Nanobody replacements against a Cupin 2 conserved barrel domain-containing protein

The target was a Cupin 2 conserved barrel domain-containing protein from leotiomyceta, possibly a single domain of it.

Target sequence: MTLGLFHSSRTSATPYVYSVKRMVNPDRNDNILRTHSSMSSTKTTSRAEDEKTVREWGFNHVFTWTDGPLVHYPPHSHSGLTTHLIRQGSLTITYPRDSNPTKEKFGAGARIDVPASKVHEVWMGNEGCEYVIGE

Starting nanobody, numbered sequentially along the chain: EVQLVESGGGLVQPGGSLRLSCAASGSIYDIIKQAWYRQAPGKGRELVAGINSGGTKSYADSVKGRFTISRDNAKNTLYLQMNSLRPEDTAVYYCAFLLVLRADEPAREYWGQGTLVTVSS

Co-folded model of the target and the binder:
């Protein structure tokens, strides 16, 4: 997830993934029971609202990027912490230098943080991916 | 060992055009992504346009329809055609490449020194 702003780094963030919950109830069944995993919410926020959200998370350089279907980013890293808020489409990420790496796919509403210097590899889904980058 | 060198900046009147170039020198295994950024006086650096290895292009809203990113892979050179220039486009323009020097190494980012574009009547 890369070619945003390559400036001074932020350090010491733990590698984890969050979801950004949306206010929509199209499928009423059991979504509340699935605590942190309700990622199927319909997103109604504009690009400007999402960029504001990422700035409020504390990132100084925020912009939206769109990659086409199946775009592949081979293993790479950044000097600082980066965040990615998915707006549309999907991506799959792996951390090949972990002792037991896995591939995880994320769709709209997901927040994906990559710590400074952590090597990661990414594939965009069949429909491409639009996401807000924070650095 | 890799250096990026921008050229093509200068003074132009509103409504005019400029073409920026960014040539990468050195031995390069693969280029993953290329982009133009700009930094206006008193502002932060912002993405202007980018292109990935598959040719997908992205533009900041403020430049869509006026600027075109392109490249010549044989020359490892990135271009920015800037049309219908406005005073608010005045900035130092930087190129950046995410590239792999050797096949078994992770990609890394490299930046040029910047080229000044001034749009003034």
């Amino acid at each position: 997830m890369t070619l945003g702003l390559f400036h001074s780094s932020r350090t010491s963030a733990t590698p984890y993934v969050y979801s950004v919950k949306r206010m929509v109830n199209p499928d009423r069944n059991d979504n509340i029971l699935r605590t942190h995993s309700s990622m199927s919410s319909t997103k109604t926020t504009s690009r400007a609202e999402d960029e504001k959200t990422v700035r409020e998370w504390g990132f100084n350089h925020v912009f939206t990027w769109t990659d086409g279907p199946l775009v592949h980013y081979p293993p790479h890293s950044h000097s600082g912490l980066t965040t990615h808020l998915i707006r549309q489409g999907s991506l799959t990420i792996t951390y090949p230098r972990d002792s037991n790496p896995t591939k995880e796919k994320f769709g709209a509403g997901a927040r994906i943080d990559v710590p400074a210097s952590k090597v990661h590899e990414v594939w965009m889904g069949n429909e491409g991916c639009e996401y807000v980058i924070g650095e | 060992e890799v250096q990026l060198v921008e050229s093509g900046g200068g003074l132009v009147q509103p409504g005019g055009s400029l073409r920026l170039s960014c040539a990468a020198s050195g031995s390069i295994y693969d280029i993953i992504k290329q982009a133009w950024y700009r930094q206006a006086p008193g502002k932060g650096r912002e993405l202007v346009a980018g292109i990935n290895s598959g040719g997908t292009k992205s533009y900041a809203d403020s430049v869509k329809g006026r600027f075109t990113i392109s490249r010549d892979n044989a020359k490892n050179t990135l271009y920015l055609q800037m049309n219908s220039l406005r005073p608010e486009d005045t900035a130092v323009y930087y190129c950046a490449f995410l590239l792999v020097l050797r096949a078994d190494e992770p990609a890394r980012e490299y930046w040029g020194q910047g080229t000044l574009v001034t749009v003034s009547s």

All structures and outcomes described here were computed from models of the interface, not measured.

1. The first mutant combined Lys33Arg in CDR1 with Ser58Asn in CDR2 and was predicted to boost binding. Asn58 kept the serine's packing against target Trp65 and also reached target Thr66, hydrogen bonding to its backbone. Arg33 still lay against target Trp65 and Tyr73 but lacked the lysine's contact with Leu3. The pose shifted, costing binder Tyr37 its hydrogen bond to the target Leu3 backbone and binder Trp111 its packing on target Leu5. The longer reach of the asparagine may have outweighed these losses, though the pair did not separate the two effects. This became the best design so far.

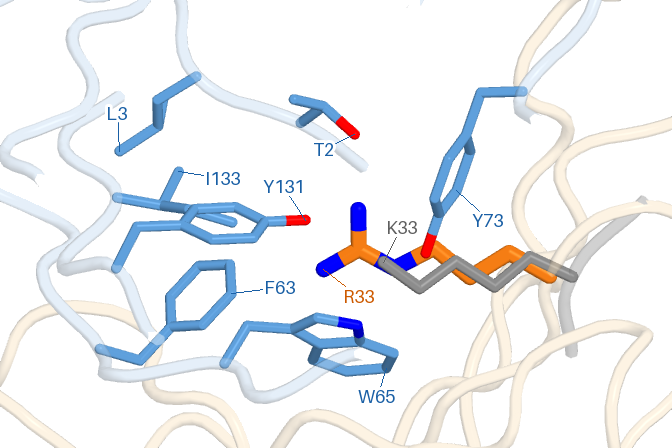
Lys33Arg, with the old side chain in gray, the new one in orange and target residues, including Leu3, Trp65 and Tyr73, in blue. In every panel, a dashed line is a polar contact in that particular model; only those that persist from model to model count as bonds in the text.

2. With Ile32Glu and Gln34Glu, both in CDR1, predicted affinity fell sharply, and neither was kept. Binder Ile32 had rested against target Tyr73 and Pro74, while Gln34 had made no consistent contact. The mutant could not be placed reliably on the target. A carboxylate is probably a poor substitute for a hydrophobic side chain against those two rings, but the second new charge may also have contributed.

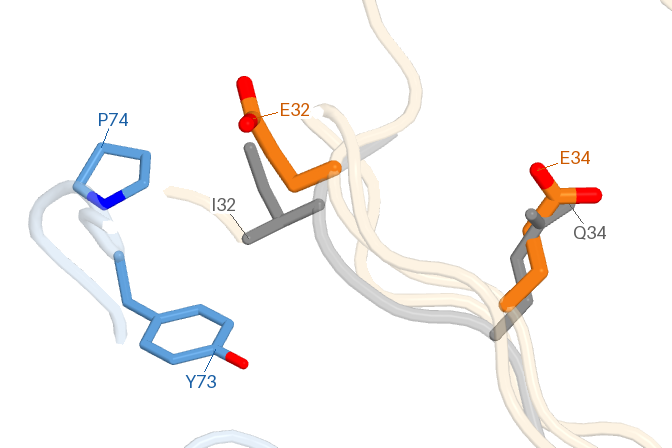
Ile32Glu and Gln34Glu, shown with target Tyr73 and Pro74.

3. Gly50Phe, alone in CDR2, was expected to reduce affinity greatly and was dropped. The glycine had only grazed target Trp65, and with phenylalanine no dependable pose emerged. An aromatic ring near a tryptophan can look attractive, but the likely reading is that there was no room for one.

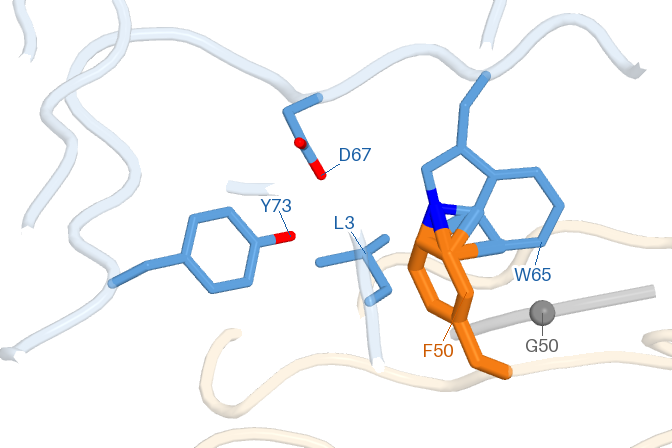
Gly50Phe, shown with target Leu3, Trp65, Asp67 and Tyr73.

4. Pairing Ile51Val in CDR2 with Glu109Asp in CDR3 produced a large rise in predicted affinity. Binder residue 51 stayed at the margin of target Trp65. Asp109, however, hydrogen bonded to target His78, which the glutamate had only brushed. Binder Pro106 also gained packing against target Arg97 and Val119, and the backbone of binder Leu47 bonded to target His61, although binder Arg33 lost target Tyr73. The shorter acid plausibly placed its carboxylate better and let CDR3 settle, but a contribution from Val51 could not be excluded. Both replacements were carried forward.

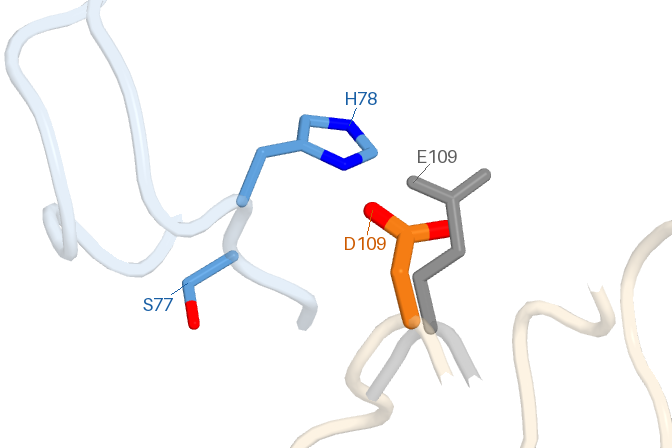
Glu109Asp, shown with target Ser77 and His78.

5. Two CDR3 replacements, Leu98Asp and Ala107Ser, were together predicted to diminish binding severely. Leu98 had packed against target His76 and His78, whereas the aspartate scarcely reached His78. Ala107 had packed on target His76 and paired its backbone with those of Pro75 and Ser77. In a shifted pose, Ser107 paired with target Ser77 and Ser79 instead and hydrogen bonded to His78. Contacts appeared elsewhere, but the losses included binder Ile32 on target Pro74 and binder Pro106 on target Arg97. The new hydrogen bonds apparently could not make up for the original packing, and the mutant was set aside.

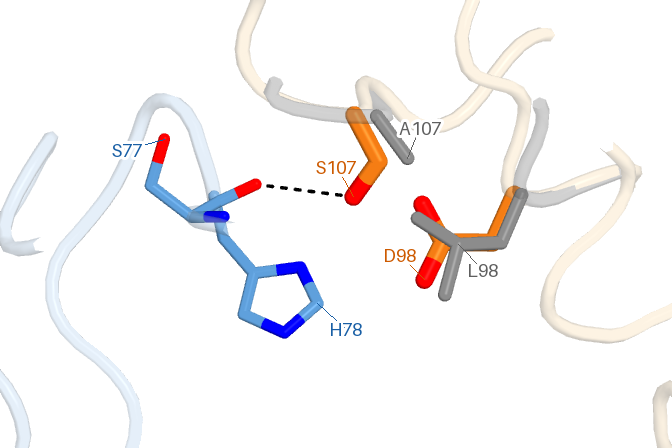
Ala107Ser and Leu98Asp near target Ser77 and His78, with the old binder laid onto the new pose.

6. Ala107Ser was next combined with Asp109Thr, and predicted affinity fell far below that of the best design so far. Ser107 bonded to the backbone of target Ser77 but lacked the alanine's backbone pairing and its packing on target His76. Thr109 lost the hydrogen bond to target His78, and binder Pro106 again left target Arg97. Either replacement could have loosened CDR3, and neither was retained.

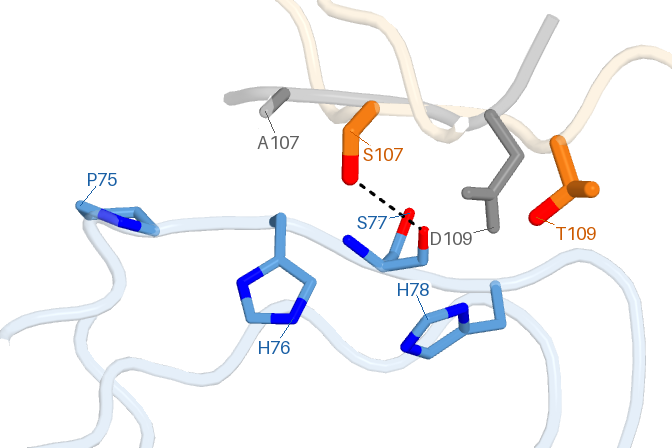
Ala107Ser and Asp109Thr, shown with target Pro75, His76, Ser77 and His78.

7. The mutant carrying Asn58Trp and Leu98Asp was expected to reduce affinity substantially and was discarded. It removed both the amide that had bonded to the target Thr66 backbone and the leucine that had lain against target His76 and His78. No trustworthy pose was obtained, so the contacts could not show how the harm divided between added bulk and added charge.

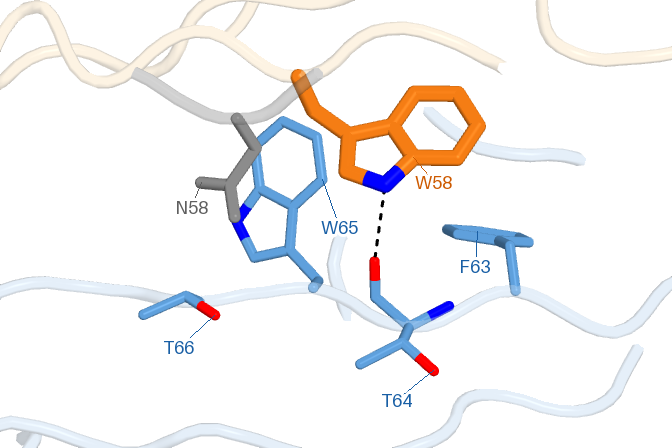
Asn58Trp, shown with target Phe63, Thr64, Trp65 and Thr66.

8. Val51Met left predicted affinity essentially unchanged. Like valine, methionine made only glancing contact with target Trp65, which suggested that this CDR2 side chain did little at the interface. The backbone hydrogen bond from binder Leu47 to target His61 disappeared at no evident cost. The best design so far kept Val51.

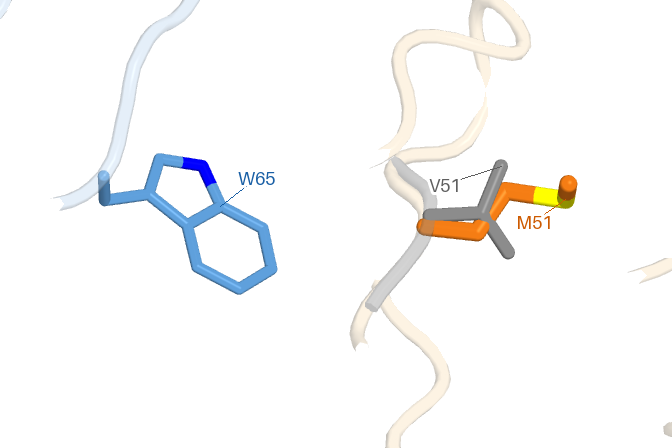
Val51Met, shown with target Trp65.

9. Predicted affinity fell steeply when Gly50Gln was combined with Leu98Arg, and the pair was rejected. The model found no convincing placement for this mutant. Glutamine may have crowded the spot where glycine had skimmed target Trp65, as suspected for phenylalanine. Arginine, meanwhile, put a long, charged side chain where leucine had fitted against target His76 and His78. Either change might have been enough.

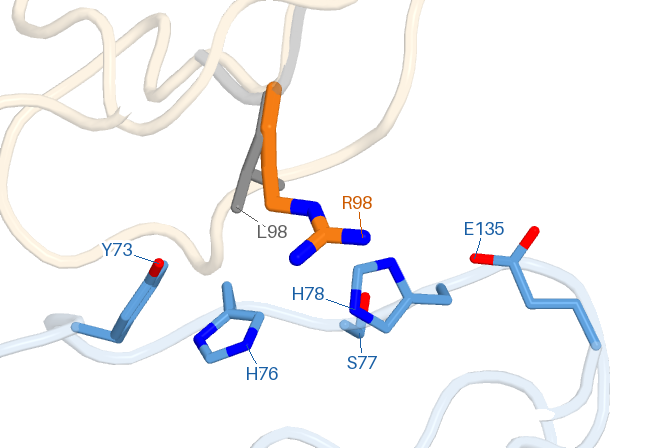
Leu98Arg near target Tyr73, His76, His78 and Glu135, with the mutant laid onto the earlier design's pose.

10. Thr56Ala in CDR2 and Asp109Leu in CDR3 were jointly predicted to diminish binding greatly, so both were left behind. Thr56 had made only faint contact with target Thr66, Asp67 and Gly68, while Asp109 had hydrogen bonded to target His78. A leucine side chain cannot make that bond, which made it the likelier culprit. With two replacements and no reliable pose, that remained an inference.

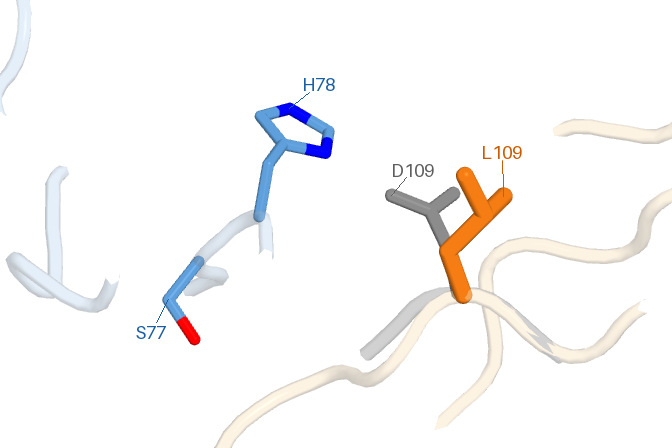
Asp109Leu near target Ser77 and His78, with the mutant laid onto the earlier design's pose.

11. Tested by itself, Leu98Asp caused a large fall in predicted affinity. The leucine's packing against target His76 and His78 dwindled to a marginal contact with His78, and the pose shifted. Binder Asp109 lost its hydrogen bond to that same histidine, although binder Asn52 gained one to target Tyr73. The histidines seemed to need a nonpolar partner here, and a second carboxylate near Asp109 may have been disruptive too. This replacement alone could have accounted for mutants 5 and 7, leaving their other replacements unjudged. Leu98 stayed.

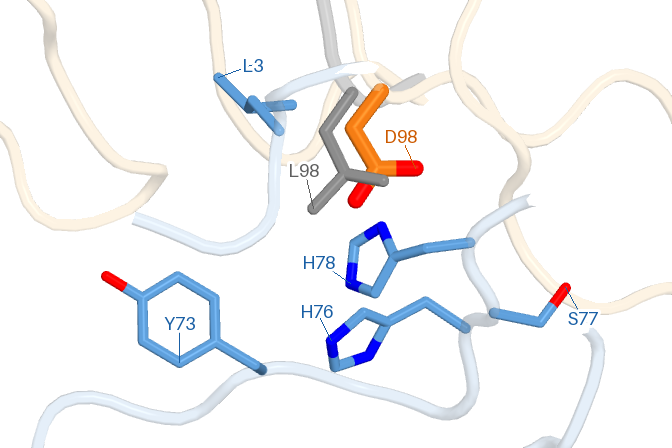
Leu98Asp, shown with target Tyr73, His76, Ser77 and His78.

12. Gly50Asn in CDR2, together with Pro106Gln in CDR3, was expected to reduce affinity markedly and was not adopted. Pro106 had nestled against target Pro75, Arg97 and Val119, and the mutant had no well-defined pose. Glutamine presumably gave up both that compact packing and the proline's stiffening of the loop. Asparagine may also have crowded target Trp65. Every side chain tried in place of binder Gly50 had accompanied a large predicted loss, though only phenylalanine was tested alone.

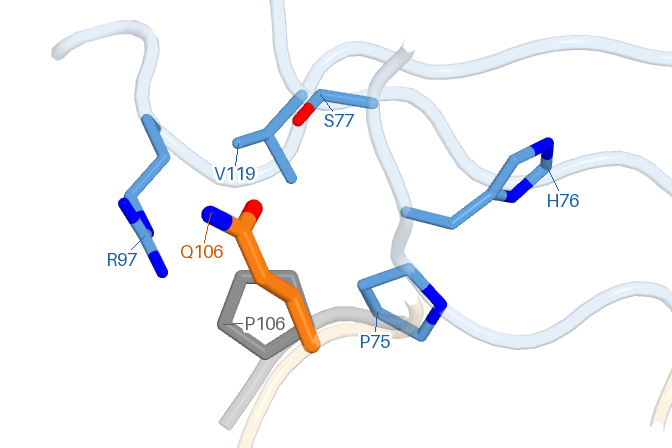
Pro106Gln, shown with target Pro75, Arg97 and Val119.

13. Asn58Ser, a return to the starting residue, was combined with Asp109Gln, and predicted affinity dropped heavily. The old side chains had hydrogen bonded to the target Thr66 backbone and to target His78, respectively. The mutant's placement was too uncertain to read contacts from. Serine had lacked the Thr66 bond in the starting design, and glutamine is longer than aspartate and uncharged, so both attachments may have weakened at once. The best design so far stood.

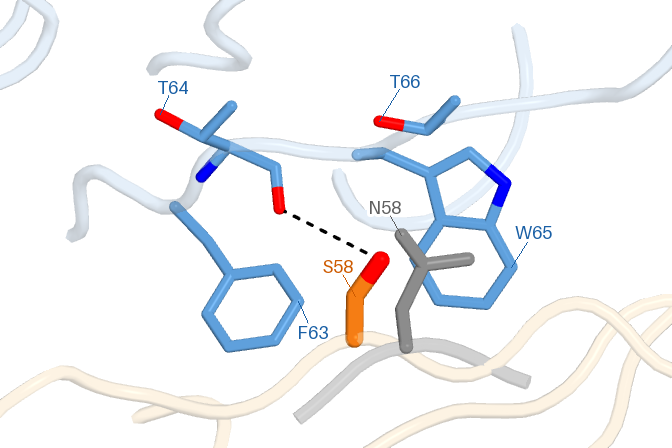
Asn58Ser, shown with target Phe63, Thr64, Trp65 and Thr66.

14. Arg33Lys, another return to a starting residue, was predicted to boost binding. Arginine had by now been packing only against target Trp65, whereas lysine engaged target Leu3, Trp65 and Tyr73. Since the charge was the same, the slimmer lysine probably fitted this largely nonpolar cluster better than the broad guanidinium group did. This also pointed to Asn58 as the source of the gain in mutant 1, although the background had changed since. The mutant became the best design so far.

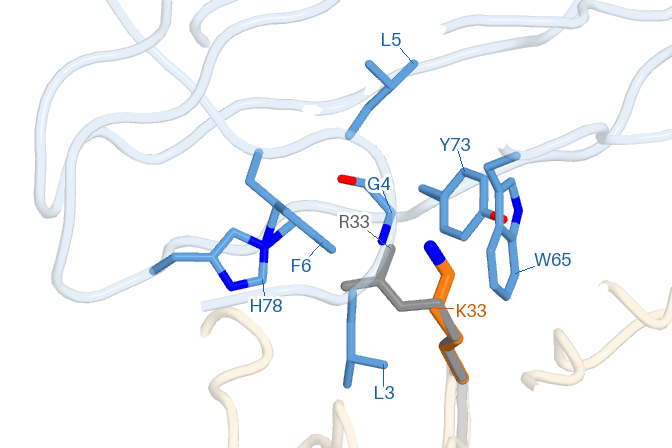
Arg33Lys, shown with target residues including Leu3, Trp65 and Tyr73.

15. Gly54Ala in CDR2 made no appreciable difference to predicted affinity. The glycine had had no stable contact, and the added methyl group only just reached target Val71. Binder Lys33 lost its packing on target Leu3, hinting that this contact alone was not decisive. The replacement was not carried forward.

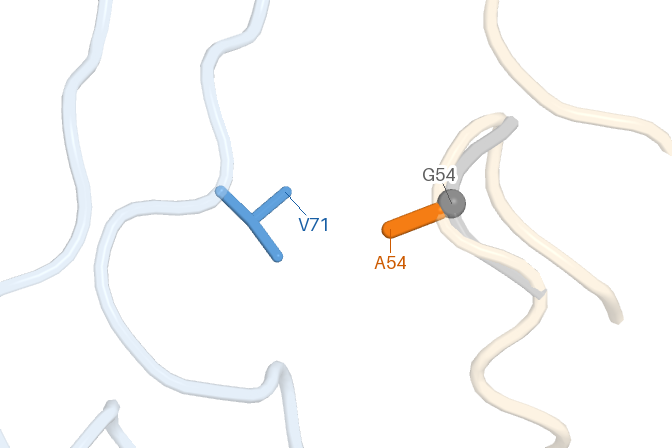
Gly54Ala, shown with target Val71.

The best design overall was mutant 14, which differed from the start by Ile51Val, Ser58Asn and Glu109Asp. Its predicted affinity was far higher than that of the starting nanobody, and its interface was modelled with confidence.

Final sequence: EVQLVESGGGLVQPGGSLRLSCAASGSIYDIIKQAWYRQAPGKGRELVAGVNSGGTKNYADSVKGRFTISRDNAKNTLYLQMNSLRPEDTAVYYCAFLLVLRADEPARDYWGQGTLVTVSS

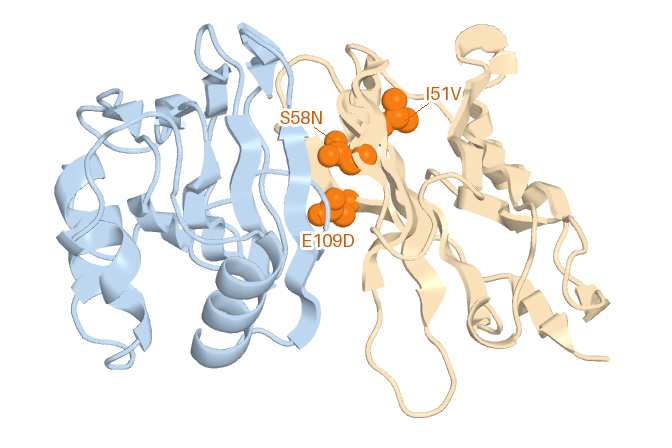
The whole final complex, with the target in pale blue, the binder in pale orange and the side chains that differ from the start as orange spheres.

Taken together, the predictions favored a CDR3 fitted closely to the target loop from Pro75 to His78. That meant a hydrophobic Leu98 against target His76, and a short acid, Asp109, hydrogen bonded to target His78. Alongside them, binder Pro106 packed against target Pro75, Arg97 and Val119, and the small Ala107 paired its backbone with target Pro75 and Ser77, though neither was varied alone.

Around target Trp65 and Tyr73, the predictions favored lysine over arginine at binder position 33, and an asparagine at 58 that could reach the target Thr66 backbone. Nonpolar binder residues completed this patch, with Ile32 on target Tyr73 and Pro74, and Leu47 on target Phe63 and Trp65. Binder Asn52 bonded to target Asp67, and binder Asp61 formed a salt bridge with target Arg47, which also lay near the like charge of binder Lys64. Binder positions 47, 52, 61 and 64 went untested, while 51 and 54 tolerated the changes tried.

The clearest things to avoid, in these models, were a bulky residue at binder position 50 and an acid at 98. Paired replacements also cautioned against other side chains at 50, arginine at 98, acids at 32 and 34, polar residues at 106 and 107, and giving up the aspartate at 109.